How does a small helical protein hold on to a surface where oily side chains lie among charged ones? That is the problem posed by this site on a bacterial rubrerythrin diiron-binding domain-containing protein. Covering hydrocarbon is generally favorable, but taking a charge out of water has a cost.

The target sequence: MDIAKAIETAIQYETRVRDVYAQAAEKAVSPAAKRAMSFMAREEGYHVDYLESQKKKWAEEGVLDHQSLKTAAPRAETIQREVAKLEGHMKKEAPGEELEMLKRALEVEKETSEFYRSLVDQMEGDAKKLFSRFLEVEEGHLNLVQAEIDALQGMGMWFDCQEFHLEGE

The starting binder, 67 residues long: MSEILREKIQEVKDLVKKGDAEKAFDVARDLLWQDEDKLEEKGVSSEDIDFLVNVFLYYLLFGEAPQ

Structure prediction before any mutation:
Amino acid sequence: MDIAKAIETAIQYETRVRDVYAQAAEKAVSPAAKRAMSFMAREEGYHVDYLESQKKKWAEEGVLDHQSLKTAAPRAETIQREVAKLEGHMKKEAPGEELEMLKRALEVEKETSEFYRSLVDQMEGDAKKLFSRFLEVEEGHLNLVQAEIDALQGMGMWFDCQEFHLEGE
Amino acid sequence: MSEILREKIQEVKDLVKKGDAEKAFDVARDLLWQDEDKLEEKGVSSEDIDFLVNVFLYYLLFGEAPQ
Repeated sequence: MDIAKAIETAIQYETRVRDVYAQAAEKAVSPAAKRAMSFMAREEGYHVDYLESQKKKWAEEGVLDHQSLKTAAPRAETIQREVAKLEGHMKKEAPGEELEMLKRALEVEKETSEFYRSLVDQMEGDAKKLFSRFLEVEEGHLNLVQAEIDALQGMGMWFDCQEFHLEGE
Repeated sequence: MSEILREKIQEVKDLVKKGDAEKAFDVARDLLWQDEDKLEEKGVSSEDIDFLVNVFLYYLLFGEAPQ
């Protein structure tokens, strides 16, 4: 695959995800949803800026600097374990358009992860390392978005559901 | 583990005790940008890494510091 084309395509994916989060943050009524979506929009904005810099470096020098990406990507099992500890007393917030927007964001993040996975399978050397790092980061974003969806749907309901049976459905 | 890293982790703990959730989140996020694997290589315990992730998630999801 052409590395310049891969970077340009990655910028398109990251820009779309950023815009989904930014629009969701503007419409969010819930302070938690607005905070999470605003944070995610900023993180995706950083990814766009970073990829633009790598596009320029590749065009001018024929190299990539995968080590300059500084994005935390908590492990999925660490997030799951810590979210289980975070079952708090917060009431379920109004989920309407916010929930739908988070599910849309999750869908777009899944598409972005699939794109990066395909690049990792095709690439060698520094390009493989760069897109492998982005794949890890996007999987972390999936976990964070899922945690926010769960918080809007489940944590308040879970505390209200002491009478519920916790069964597989 | 470097003295600067130890002091930053202690700063997060102190901010949590004060209830300064936003500052605790900011410092925890900056530490986590060093990657969990890199923090382990620098001598940070898994307990402290889990604590940093908890502070980060708690604020992001609820706007509060963990108790």

All structures and outcomes here are computed, so rankings reflect predicted interfaces and not measured affinities. Each mutant is compared with the baseline, the best design so far.

## Valine at 62

The binder's Phe62, in its fourth helix, rests on the target's Leu86 and Met90. What does F62V do? The mutant ranks about the same and is not kept. Valine touches the target's His89 and Met90, so a ring seems unnecessary here.

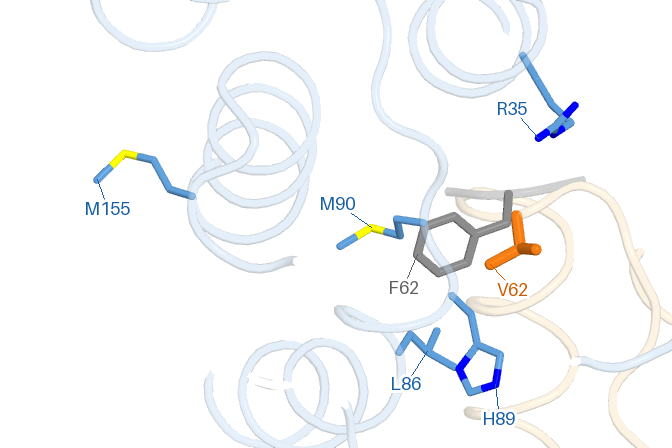
F62V near the target's Leu86, His89 and Met90, with the old side chain gray, the new one orange and target residues blue. Dashes in these pictures mark polar contacts in a single prediction; only those that persist from model to model count as bonds in the text.

## Leucine at 62

How does F62L fare, replacing the same ring against the target's Leu86 and Met90? Again the ranking holds level, and Phe62 stays. Leucine also meets the target's His89 and Met90, suggesting that several hydrophobic shapes fit.

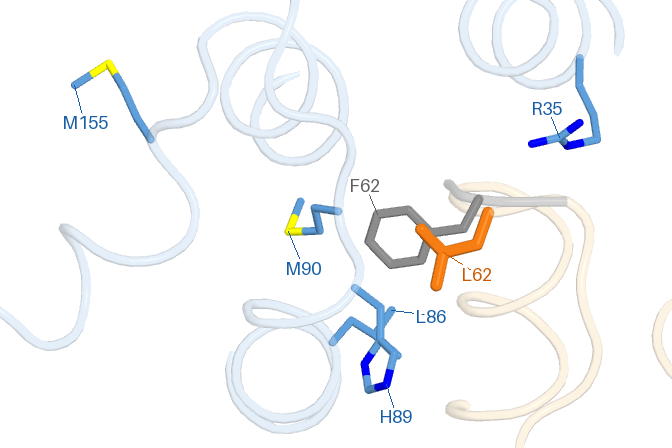
F62L with the target's Leu86, His89 and Met90.

## Positions 56 and 62

Also in the fourth helix, the binder's Phe56 lies against the target's Phe39 and Leu144. What if F56H joins F62Y, which alters the ring beside the target's Leu86 and Met90? This is a poorer predicted binder, and it is dropped. No reliable bound arrangement emerges. Both changes add polarity at oily contacts, but either could be responsible.

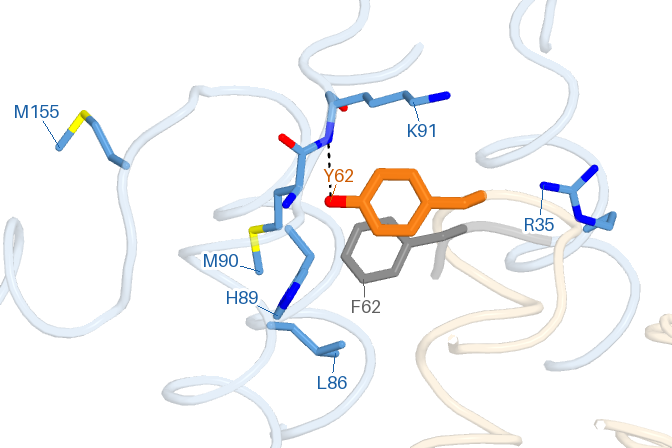
F62Y near the target's Leu86, His89 and Met90.

## Isoleucine at 61

The binder's Leu61 leans on the target's Glu148. Does moving its branch point with L61I matter? The ranking barely moves, so leucine remains. Ile61 hydrogen-bonds to the target's Arg35 through its backbone, apparently an even trade.

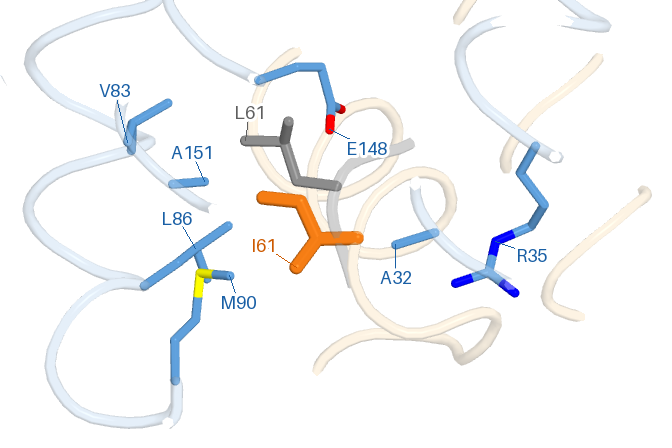
L61I with the target's Arg35 and Glu148.

## Alanine at 53

Earlier in that helix, the binder's Val53 contacts the target's Thr78 and Glu82. What comes of trimming it with V53A? The mutant ranks better and becomes the baseline. Alanine sits against the target's Pro74, while the binder's Leu32 and Trp33 gain contacts with the target's Ala72 and Tyr46, respectively. The smaller side chain probably lets the binder settle differently.

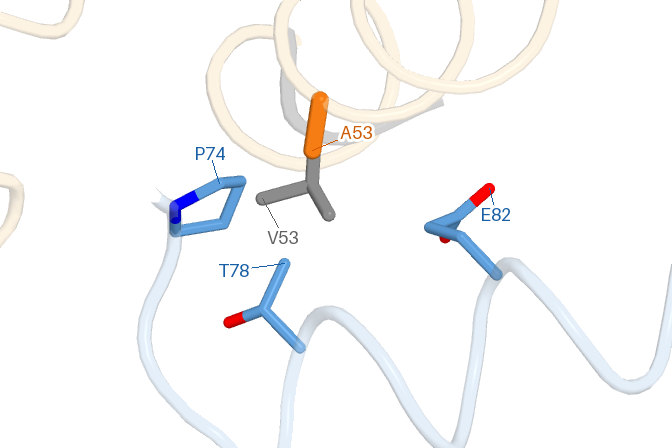
V53A among the target's Pro74, Thr78 and Glu82.

## Positions 32, 33 and 50

In the binder's second helix, Leu32 touches the target's Ala72, and Trp33 spans its Tyr46, Lys70, Thr71 and Ala72. The binder's Asp50, in the fourth helix, forms a salt bridge with the target's Arg81 but lies near its like-charged Glu82. How do L32F, W33Q and D50Q fare together?

They rank level with the baseline and are set aside. Phe32 reaches the target's Pro74, Gln33 keeps only its Ala72, and Gln50 hydrogen-bonds to its Lys85. Gains and losses may cancel.

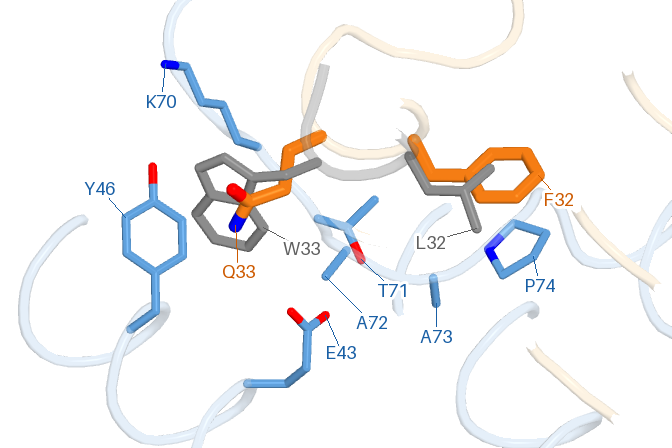
W33Q and L32F near the target's Tyr46, Ala72 and Pro74.

## Arginine at 54

The binder's Asn54 hydrogen-bonds to the target's Glu82. What does a positive charge, N54R, bring? The mutant is neither a better nor a poorer predicted binder, and Asn54 stays. Arginine makes a salt bridge with Glu82, perhaps offset by repulsion from the target's Lys85.

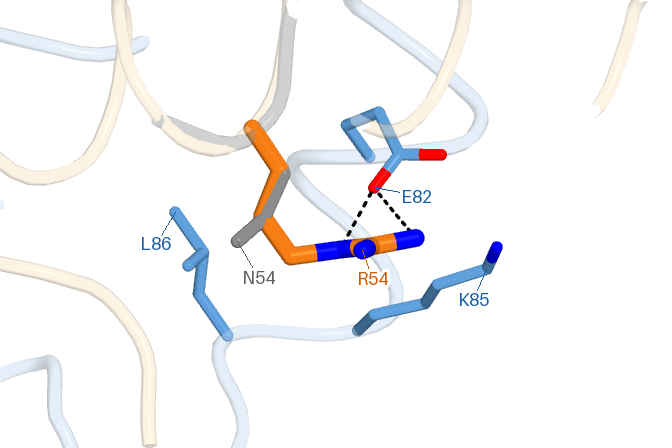
N54R with the target's Glu82, Lys85 and Leu86.

## Positions 32 and 33

What happens when L32F and W33E replace the binder's leucine on the target's Ala72 and its tryptophan across Tyr46 and the target's loop? The ranking is essentially unchanged, and neither is kept. Phe32 covers the target's Ala72 and Pro74, and Glu33 pairs with its Arg42. These contacts may make up for the lost tryptophan.

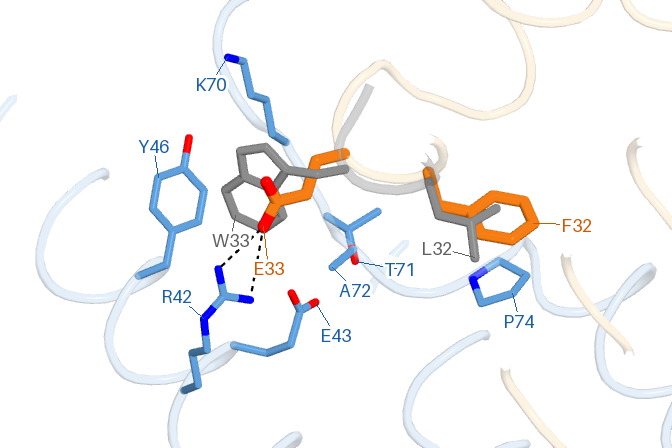
W33E and L32F near the target's Arg42, Ala72 and Pro74.

## Positions 40, 60 and 61

The binder's Glu40, in the third helix, pairs with the target's Arg75. Its Leu60 contacts the target's Arg35, Ala36, Phe39 and Leu144, and its Leu61 the target's Glu148. What do E40R, L60M and L61S do?

The mutant ranks about the same, leaving the baseline in place. Arg40 loses the salt bridge and approaches the target's positive Arg81. However, Met60 preserves most of leucine's contacts and Ser61 hydrogen-bonds to Glu148, which may limit the cost.

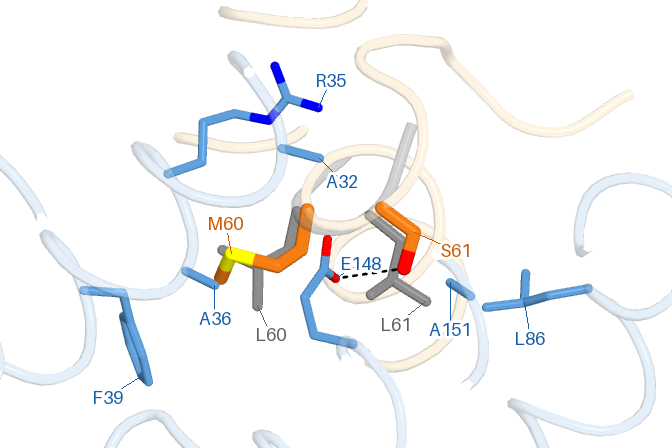
L60M and L61S with the target's Arg35, Phe39 and Glu148.

## Alanine at 54

What if N54A removes the binder's hydrogen bond from Asn54 to the target's Glu82? The ranking holds steady, and the change is not adopted. Alanine only grazes Glu82, so that bond probably contributes little.

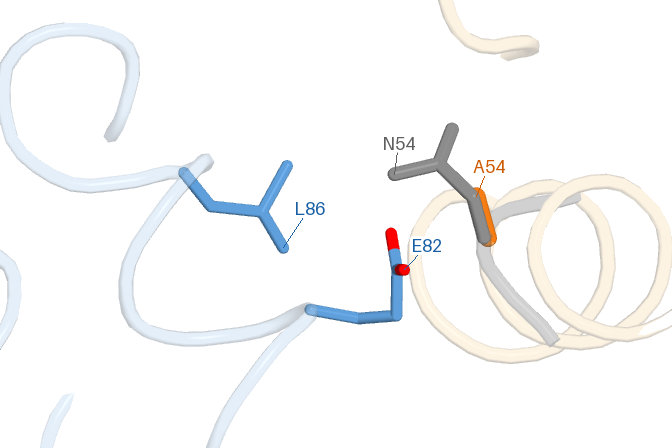
N54A beside the target's Glu82 and Leu86.

## Histidine at 56

The binder's Phe56 now contacts the target's Phe39, Pro74 and Leu144. How does F56H fare alone? It ranks far worse and is discarded. Histidine retains only Phe39, and its smaller, polar ring likely suits this oily patch poorly. This change could account for the earlier double mutant's decline.

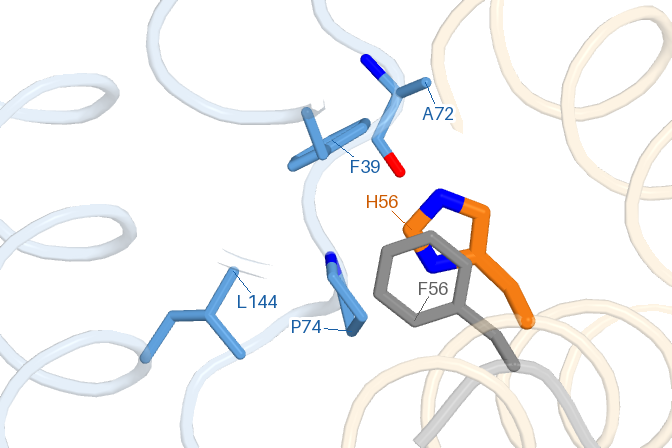
F56H among the target's Phe39, Pro74 and Leu144.

## Positions 25, 35 and 50

The binder's Phe25, in the second helix, now has no stable target contact. Its loop residue Asp35 pairs with the target's Arg133, and its Asp50 sits by the target's Arg81 and Glu82. What follows from F25Y, D35G and D50S?

The result is a better predicted binder, and all three carry forward. Tyr25 brushes the target's Phe39, Gly35 makes no lasting contact, and Ser50 hydrogen-bonds to both Arg81 and Glu82. A neutral hydroxyl may suit those opposite charges, though no change is tested alone.

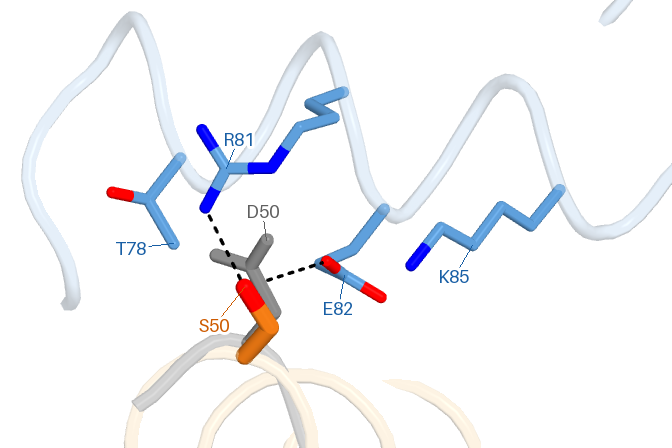
D50S with the target's Arg81, Glu82 and Lys85.

## Positions 57 and 62

In the fourth helix, the binder's Leu57 touches the target's Ile79 and Glu82, while its Phe62 touches the target's Leu86 and His89. How do L57K and F62Y compare? The mutant ranks far worse, and both are dropped.

Lys57 lies against the target's Ile79 and Trp158, near its positive Arg81. Tyr62 hydrogen-bonds to the backbone of the target's Gly156, while the binder's Ser50 and Asn54 lose their bonds to Glu82. A charge in oily surroundings is a plausible cause, but tyrosine may contribute.

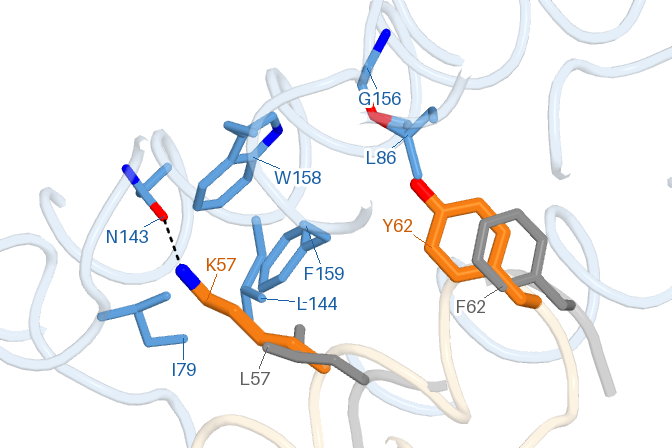
F62Y and L57K near the target's Ile79, Leu86, Gly156 and Trp158.

## Glutamate at 57

What does the opposite charge, L57E, do where the binder's leucine meets the target's Ile79 and Glu82? This is a much poorer predicted binder, so leucine stays. Glu57 touches the target's Val83 instead, and the binder's Leu60 loses the target's Ala36 and Phe39. Taken with lysine, this suggests that position 57 needs an uncharged, hydrophobic side chain.

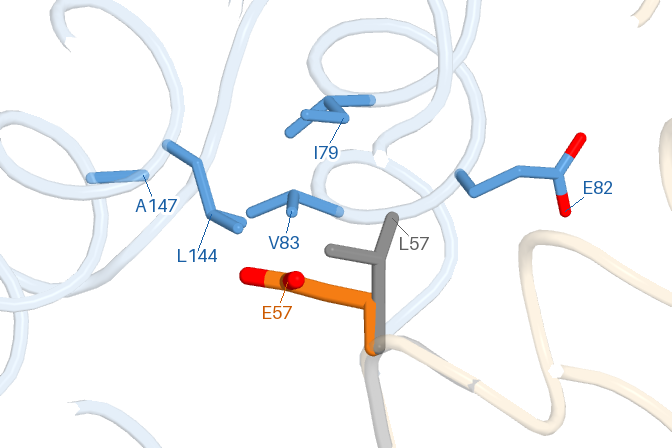
L57E among the target's Ile79, Glu82 and Val83.

## Positions 32, 53 and 56

The binder's Leu32 rests on the target's Ala72, its Ala53 on the target's Pro74, and its Phe56 on the target's Phe39, Pro74 and Leu144. What do L32G, A53M and F56Y produce? The mutant ranks far worse and is abandoned, with no dependable docked structure. Glycine might loosen its helix, methionine might crowd the interface, or tyrosine might bury a hydroxyl, but these cannot be separated.

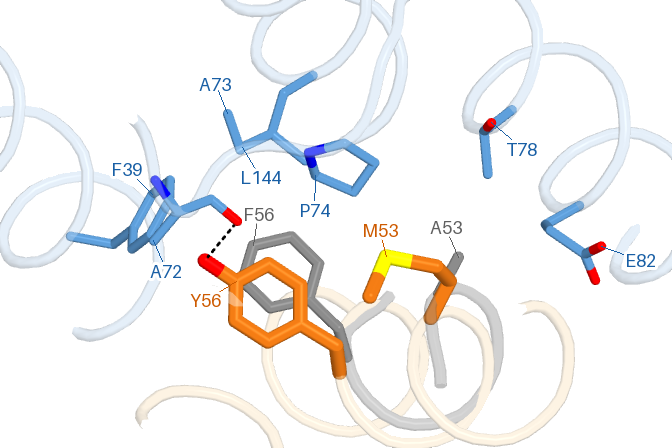
F56Y and A53M near the target's Phe39, Pro74 and Leu144.

## Positions 54 and 58

The binder's Asn54 bonds to the target's Glu82, and one turn along, its Tyr58 contacts the target's Leu86 and His89. How does N54R fare alongside Y58A? The pair ranks better and becomes the baseline.

Arg54 forms a salt bridge with Glu82 and lies along the target's Lys85 and Leu86, while Ala58 still touches Leu86. The binder's Leu57 gains the target's Val83. Since N54R alone made no difference on an earlier baseline, removing the bulky ring may help directly or give arginine room.

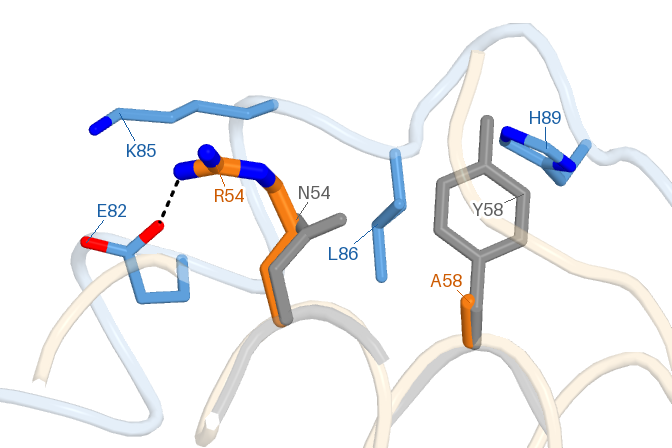
N54R and Y58A with the target's Glu82, Lys85, Leu86 and His89.

## What this target wants

The best design carries F25Y, D35G, D50S, V53A, N54R and Y58A. It ranks far better than the start, and its interface is predicted with confidence.

Its sequence: MSEILREKIQEVKDLVKKGDAEKAYDVARDLLWQGEDKLEEKGVSSEDISFLARVFLAYLLFGEAPQ

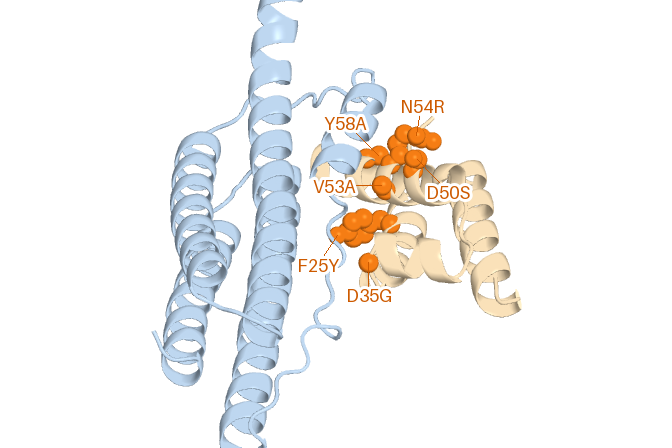
The final complex, with the target pale blue, the binder pale orange and side chains that differ from the start as orange spheres.

The predictions favor a hydrophobic face on the binder's fourth helix: Phe56 against the target's Phe39, Pro74 and Leu144, and Leu57 against its Ile79 and Val83. The binder's Leu60 extends this face, and the backbones of its Tyr59 and Leu60 bond to the target's Arg35. Alanine is favored at binder position 53 and, together with Arg54, at 58.

Around that core, the binder's Ser50 and Arg54 engage the target's Glu82, and its Glu36, Asp37 and Glu40 pair with the target's Arg75, although the Glu40 bridge appears dispensable. Binder positions 32, 33, 61 and 62 tolerate some variety. The predictions argue most clearly against a polar ring at 56 or a charge at 57.